# Reading a minibinder interface one variant at a time

The target is the UPF0102 protein SAMN05414137_12593 from Actinomycetes.

Target sequence: MTARTQALGAYGERAAVRHLESAGLRILDRNWRCRAGELDVVALDPLPDGQVLAVCEVKTRTEGGPQSPTEAIDEAKATRLADLAERWLAERWSGPPPPGGVRIDLLSVVHGRRGPARVTHLRGAVA

Starting binder: MEYLRRGILFYYGVKAGDDVFGVFRLRLPNGDLILLRVDLTDPDAEEVDAELEYIDTKGEVRKVKARVPLKEVRVKMERPGLIYPLIAELVDEL

In silico complex, binder last:
């Protein structure tokens, strides 16, 4: 991974976190790693029927790209994220499972070269 | 119902070629796994196919199929905790 790619990823994560906080979600963890992999952002979504744990994948790209932010997560990736989230809960979460469940979300971040990032939050992401 | 709610519930969407599915994954306290897959390929459908798989810790799989209103599924995609009654109903049919 190049220095430019790492900088773009770090920028995207900061933009995603700001977006999530402005939408009322509480950030619980960032860049959590274990031997099996990593989670970008873990947040609580305070929905009325019970808190949802949002496990957020952050995808960042530069403005002017050919496609929309509607990216899919294939089943292998989604299964791996769910397995990682179970490990995260075992390690970092206390008490009963989140009453609203765990939802895998996508944060699509488009980096504006001279303007603010554009963030799209896909709850229960399927693009 | 109380036992199911002690599990760890996930929701995620996936693509498989041209097909689109929503998956509710429920890991039970005994280690058994429930996968409820809902066919979301046609966004204009009134009802959609759903299939529940119950996978025990020995790997044995039992299945049941149903049709469910798409409008009801869409609510549960964002608020996964609302899925438990449907899962309970389908588990009873296994």
């Amino acid at each position: 991974m190049t220095a430019r790619t790492q900088a773009l990823g770090a920028y995207g994560e900061r933009a995603a976190v700001r977006h999530l906080e402005s939408a009322g979600l509480r950030i619980l963890d960032r860049n959590w790693r274990c031997r099996a992999g990593e989670l970008d952002v873990v947040a609580l979504d305070p929905l009325p029927d019970g808190q949802v744990l949002a496990v957020c994948e952050v995808k960042t790209r530069t403005e002017g790209g050919p496609q929309s932010p509607t990216e899919a997560i294939d089943e292998a990736k989604a299964t791996r994220l769910a397995d990682l989230a179970e490990r995260w809960l075992a390690e970092r979460w206390s008490g009963p499972p989140p009453p609203g469940g765990v939802r895998i979300d996508l944060l699509s971040v488009v980096h504006g070269r001279r303007g603010p990032a554009r963030v799209t939050h896909l709850r229960g992401a399927v693009a | 119902m109380e036992y199911l709610r002690r599990g760890i519930l996930f929701y995620y969407g996936v693509k498989a070629g041209d097909d689109v599915f929503g998956v509710f994954r429920l890991r039970l306290p005994n280690g058994d796994l429930i996968l409820l897959r809902v066919d979301l390929t046609d966004p204009d459908a009134e009802e959609v196919d759903a299939e529940l798989e119950y996978i025990d810790t020995k790997g044995e799989v039992r299945k049941v199929k149903a049709r469910v209103p798409l409008k009801e599924v869409r609510v549960k995609m964002e608020r996964p905790g609302l899925i438990y009654p449907l899962i309970a109903e389908l588990v009873d049919e296994l």

All structures and binding effects described here are computed predictions, and none has been measured.

## Y11I

Problem: Binder Y11, in the first strand, rests against target G124 and forms backbone hydrogen bonds with V102 and I104. Would the Y11I variant be predicted to bind less well than the starting design?

Solution: No, about as well, so the start remains the running best. I11 packs against target G101 and R103 and keeps the backbone bonds, which probably matter more here than the aromatic ring.

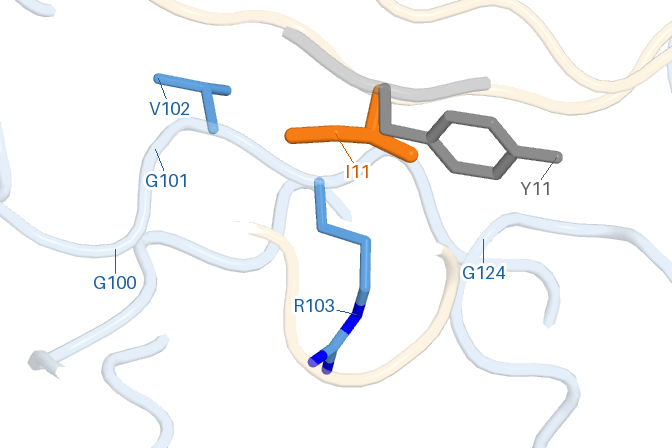
Y11I near target G101, V102, R103 and G124, with the old side chain gray, the new one orange and target residues blue. In every panel, a dashed line is a polar contact in that particular model; some don't hold up in repeat predictions, and the text doesn't count them.

## M77L+L82V

Problem: Binder M77, in the second helix, grazes target R103 and G124, while binder L82, in the third, lies against target D49. Gain, loss or no change from M77L+L82V?

Solution: No change is predicted, and neither mutation is kept. L77 only brushes target R103, and the shorter V82 hardly reaches target D49, suggesting that close hydrophobic contact with this acid adds little.

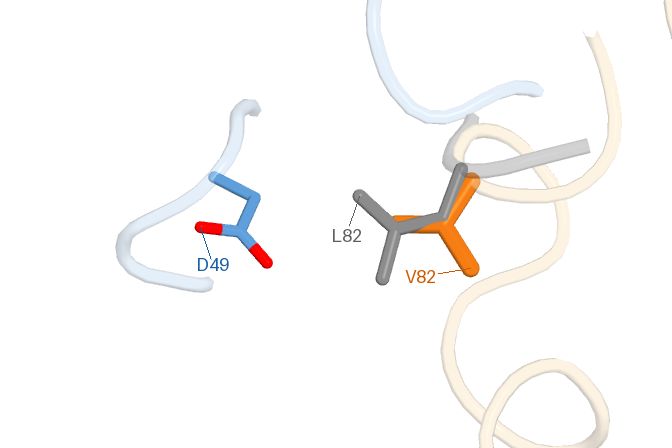
L82V beside target D49.

## Y12E

Problem: Binder Y12, in the first strand, packs against target A78 and I104. Is predicted binding lower or higher after Y12E?

Solution: Neither; it is essentially the same, and Y12 stays. E12 touches the same residues, perhaps using its methylene groups in place of the ring. The salt bridge from binder R37 to target E75 disappears without evident cost.

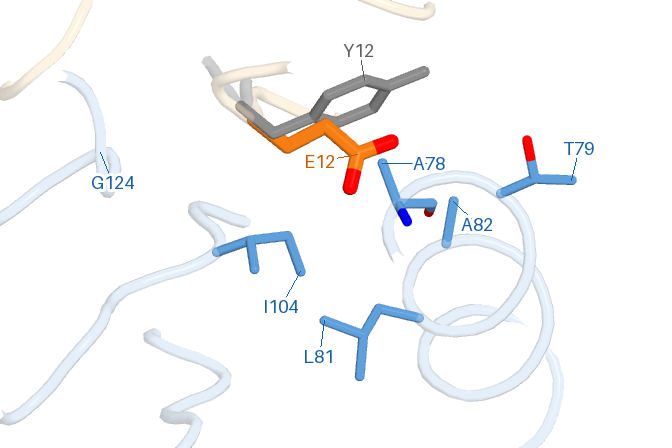
Y12E among target A78, A82 and I104.

## M77E

Problem: Binder M77 has only glancing contact with target R103 and G124. Would the M77E variant be expected to bind less well than the running best?

Solution: No, about as well, and it is set aside. Although glutamate could pair with arginine, E77 merely skims target R103, with no salt bridge. Elsewhere, binder P80 gains contact with target V52.

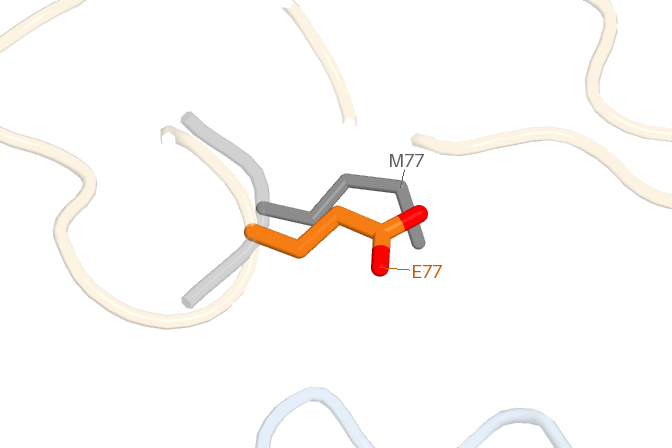
M77E, with no target residue near enough to be drawn.

## D92E

Problem: Binder D92, in the third helix, has no lasting contact with the target. Gain, loss or no change from D92E?

Solution: No change in predicted binding, so D92 stays. E92 does not engage the target either, and lengthening a side chain of the same charge probably matters little away from the interface.

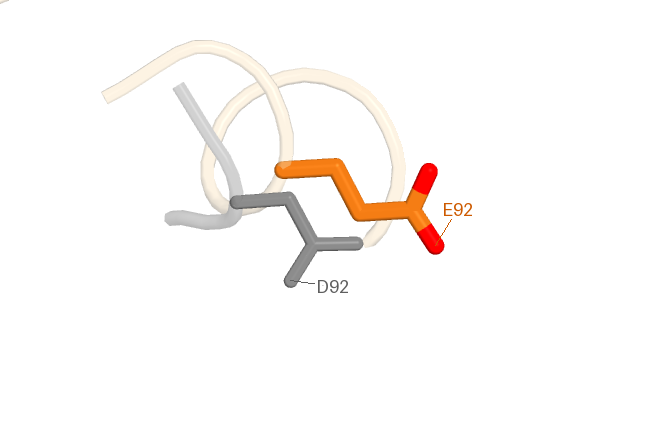
D92E, with no target residue within drawing range.

## G13E

Problem: Binder G13, in the first strand, lightly touches target I73, G124, A125 and V126. Is predicted binding lower or higher after G13E?

Solution: Much lower, and the mutation is dropped. E13 presses against target V126, while binder L82 loses contact with target D49. Glycine probably lets the strand lie close to the target, leaving little room for a long, charged side chain.

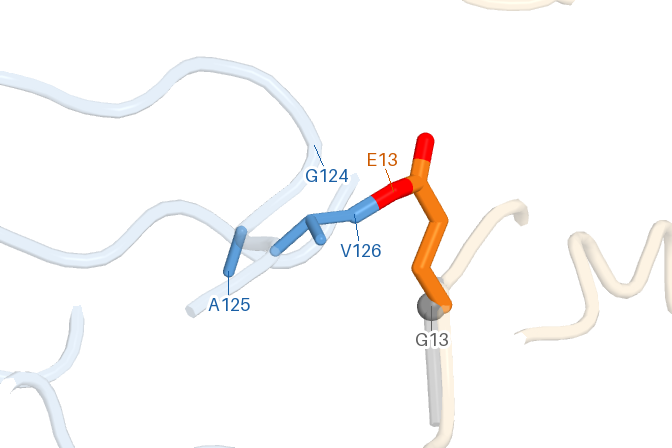
G13E against target G124, A125 and V126.

## G7W+R27Y

Problem: Binder G7, in a loop, grazes target P97, and binder R27, in the second strand, forms a salt bridge with target E86. Would the G7W+R27Y variant be predicted to bind less well than the running best?

Solution: Yes, less well, so neither mutation is kept. Neither aromatic residue finds a steady partner, and packing is lost between binder L9 and target G101 and between binder R25 and target A82. A less flexible loop or the missing charge could be responsible, but the effects cannot be separated.

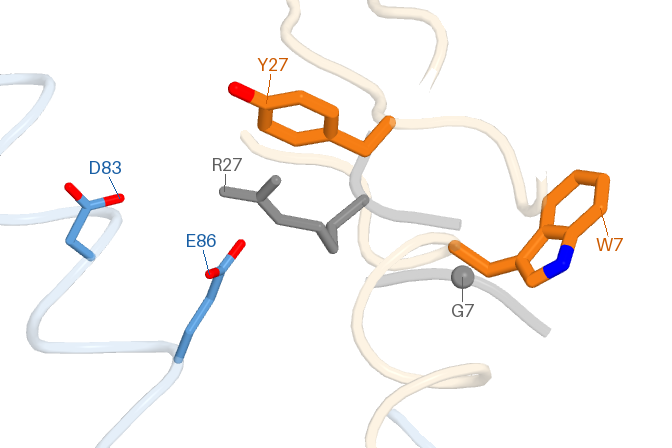
G7W+R27Y, shown with target D83 and E86.

## I8T+L82H

Problem: Binder I8, in the first strand, sits against target L89 and P97, and binder L82 against target D49. Gain, loss or no change from I8T+L82H?

Solution: No change is computed, and the running best stands. T8 only brushes the old partners, while H82 packs against target D49 and hydrogen-bonds to it. The polar gain may offset the hydrophobic loss, or both may be minor.

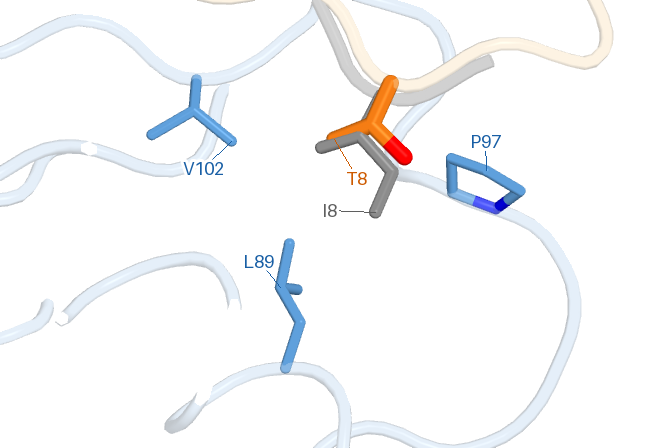
I8T near target L89, P97 and V102.

## F10Y+L40V

Problem: Binder F10, in the first strand, nestles among target A82, A85, E86 and V102. Binder L40, in a loop, makes no steady contact. Is predicted binding lower or higher after F10Y+L40V?

Solution: Higher, and this variant becomes the running best. Y10 keeps those partners except A85, and V40 stays off the target. Binder R79 shifts its packing from target D49 to L47, and binder R27 loses its salt bridge. Position 10 seems the likelier contributor, but neither mutation is isolated and the contacts do not clearly explain the gain.

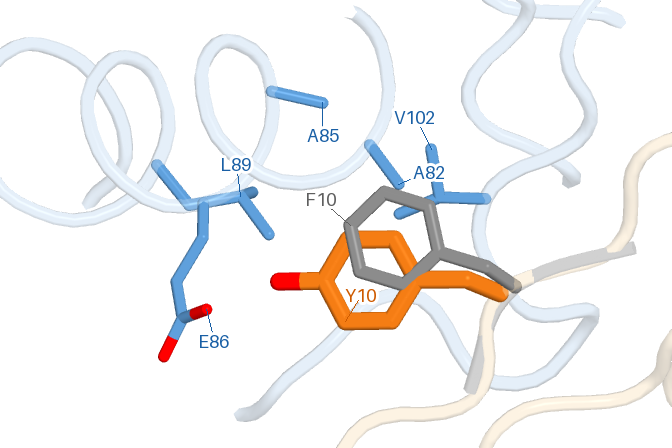
F10Y among target A82, A85, E86 and V102.

## R62K+R74K

Problem: In the running best, binder R74, in the second helix, hydrogen-bonds to the backbone of target A127. Binder R62, in the fifth strand, has no regular target partner. Would the R62K+R74K variant be expected to bind less well?

Solution: No, about as well, and both arginines stay. The lysines preserve the charge but make no stable target contact, so the bond to A127 appears dispensable.

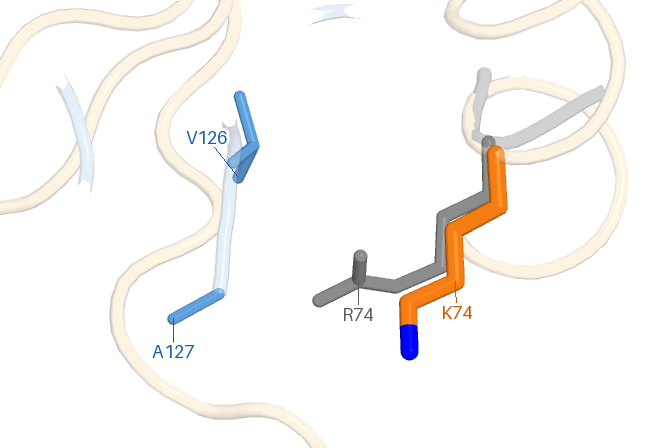
R74K near target V126 and A127.

## L9Y+R37M

Problem: Binder L9, in the first strand, packs against target G101 and pairs its backbone with V102. Binder R37, in the third strand, forms a salt bridge with target E75. Gain, loss or no change from L9Y+R37M?

Solution: A predicted loss, so the pair is dropped. Y9 keeps the backbone bond but leaves G101, and M37 lets go of the target. Binder K15 also loses its backbone bond to target I73. Since the same salt bridge vanishes harmlessly with Y12E, a poorly fitting tyrosine is plausible, though unproven.

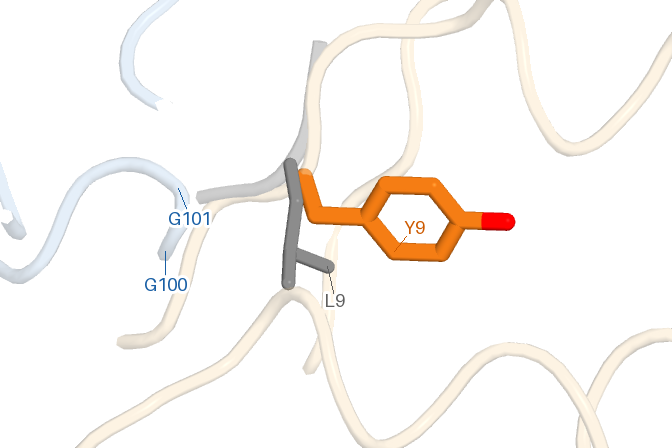
L9Y beside target G100 and G101.

## Y10D+L82R

Problem: Binder Y10 contacts target A82, E86 and V102, and binder L82 contacts target D49. Is predicted binding lower or higher after Y10D+L82R?

Solution: Far lower, and the running best is unchanged. The variant cannot be placed reliably on the target, so its contacts are unknown. Aspartate would put a negative charge on a largely nonpolar patch beside target E86, a likely penalty, although L82R may contribute.

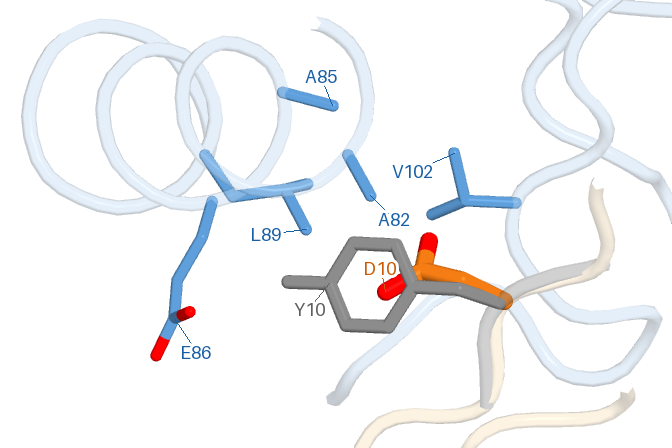
Y10D, with the variant laid onto the earlier design's pose, near target A82, E86 and V102.

## G7M+R74Y

Problem: Binder G7 skims target P97, and binder R74 bonds to the backbone of target A127. Would the G7M+R74Y variant be predicted to bind less well than the running best?

Solution: Yes, less well, and it is set aside. Neither new residue holds on to the target, and binder L9 loses its packing against target G101. R74K gives up the A127 bond at no apparent cost, whereas both variants replacing G7 fare worse. The loop may therefore need glycine, though both variants also remove an arginine.

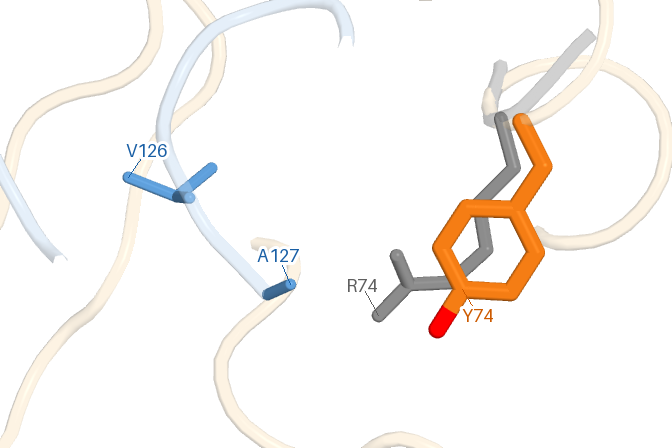
R74Y near target V126 and A127.

## P80H

Problem: Binder P80, at the start of the third helix, rests against target R103. Gain, loss or no change from P80H?

Solution: A loss in predicted binding, so P80 stays. H80 packs against target G100 and hydrogen-bonds to its backbone, but binder E78 loses its bond to target R103, and binder L9 and Y11 part from target G101 and G124, respectively. Compact, rigid proline probably supports an arrangement worth more than the new bond.

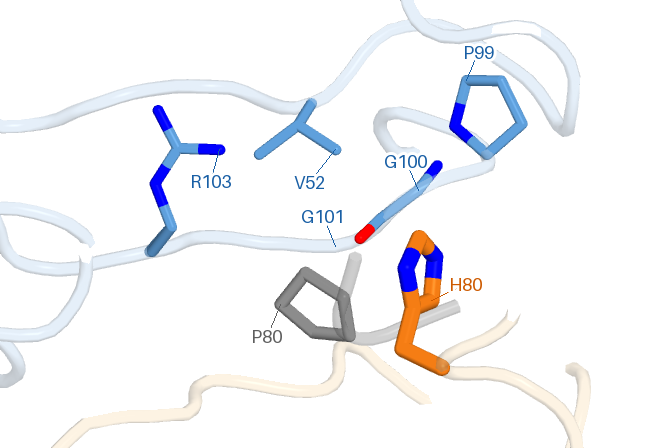
P80H among target V52, G100 and R103.

## L9Y+V14K

Problem: Binder L9 touches target G101 and bonds to the V102 backbone. Farther along the strand, binder V14 lies against target E75. Is predicted binding lower or higher after L9Y+V14K?

Solution: Much lower, and neither mutation is kept. Y9 retains those contacts, but K14 forms no salt bridge with target E75 and instead grazes G124, A125 and V126. The backbone bond from binder K15 to target I73 is lost. Lysine may unseat this end of the strand, but that bond is lost in both L9Y variants, so the blame may be shared.

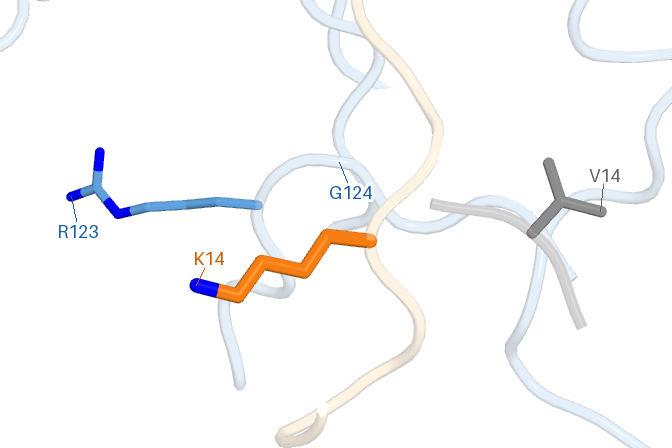
V14K, with the old binder laid onto the new pose, near target R123 and G124.

## Y10I

Problem: Binder Y10 packs against target A82, E86 and V102. Would the Y10I variant be expected to bind less well than the running best?

Solution: No, it is predicted to bind better and becomes the running best. I10 keeps target A82 and V102 and trades E86 for I104. Binder I8, R25 and R27 gain packing against target L89, A82 and E86, respectively. A branched aliphatic side chain favors strands and probably fits this nonpolar patch better than a ring.

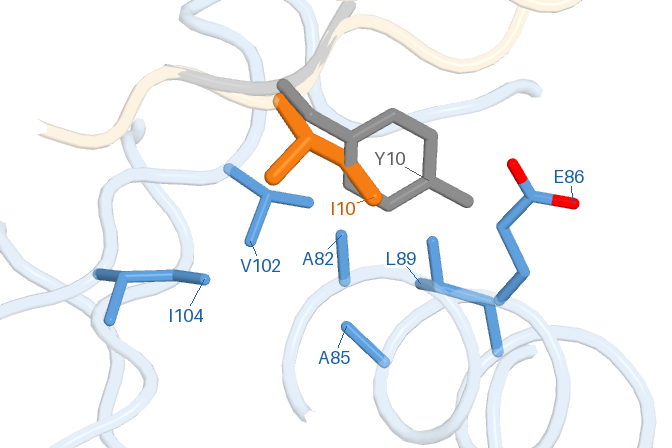
Y10I among target A82, E86, V102 and I104.

## What this target wants from a binder

The overall best design carries F10I+L40V and is predicted to bind far better than the start, with a confidently modelled interface.

Final binder: MEYLRRGILIYYGVKAGDDVFGVFRLRLPNGDLILLRVDVTDPDAEEVDAELEYIDTKGEVRKVKARVPLKEVRVKMERPGLIYPLIAELVDEL

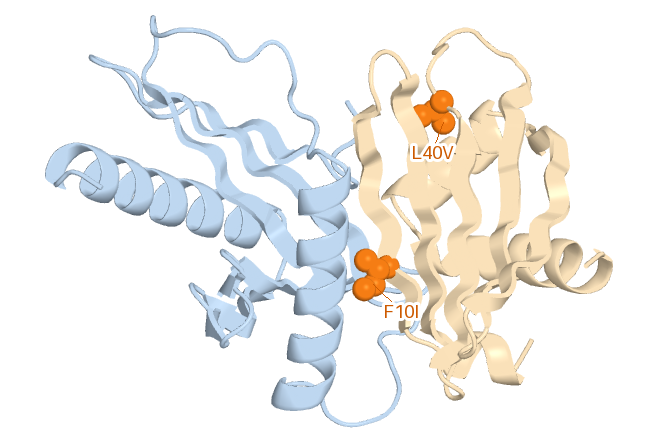
The whole final complex, with the target pale blue, the binder pale orange and the F10I and L40V side chains as orange spheres.

The predictions favor a binder strand that pairs with the target backbone, with binder L9, Y11 and G13 bonding to target V102, I104 and G124. Binder position 10 does best with a hydrophobic side chain, isoleucine among those tried, against target A82, V102 and I104. Glycine is favored at binder position 13, and proline at 80 against target V52 and R103. Binder G7, L9 and V14 also look worth keeping, though that evidence comes from paired mutations.

Around this core, binder R25, R27, R37 and R79 meet the target acids D83, E86, E75 and D49, although the R27 and R37 salt bridges each appear expendable. Binder positions 8, 11, 12, 77 and 82 tolerate some side-chain changes. The predictions argue against acidic residues at binder positions 10 and 13, against bulk in place of these glycines or the proline, and against new contacts that disturb the seating of the strand.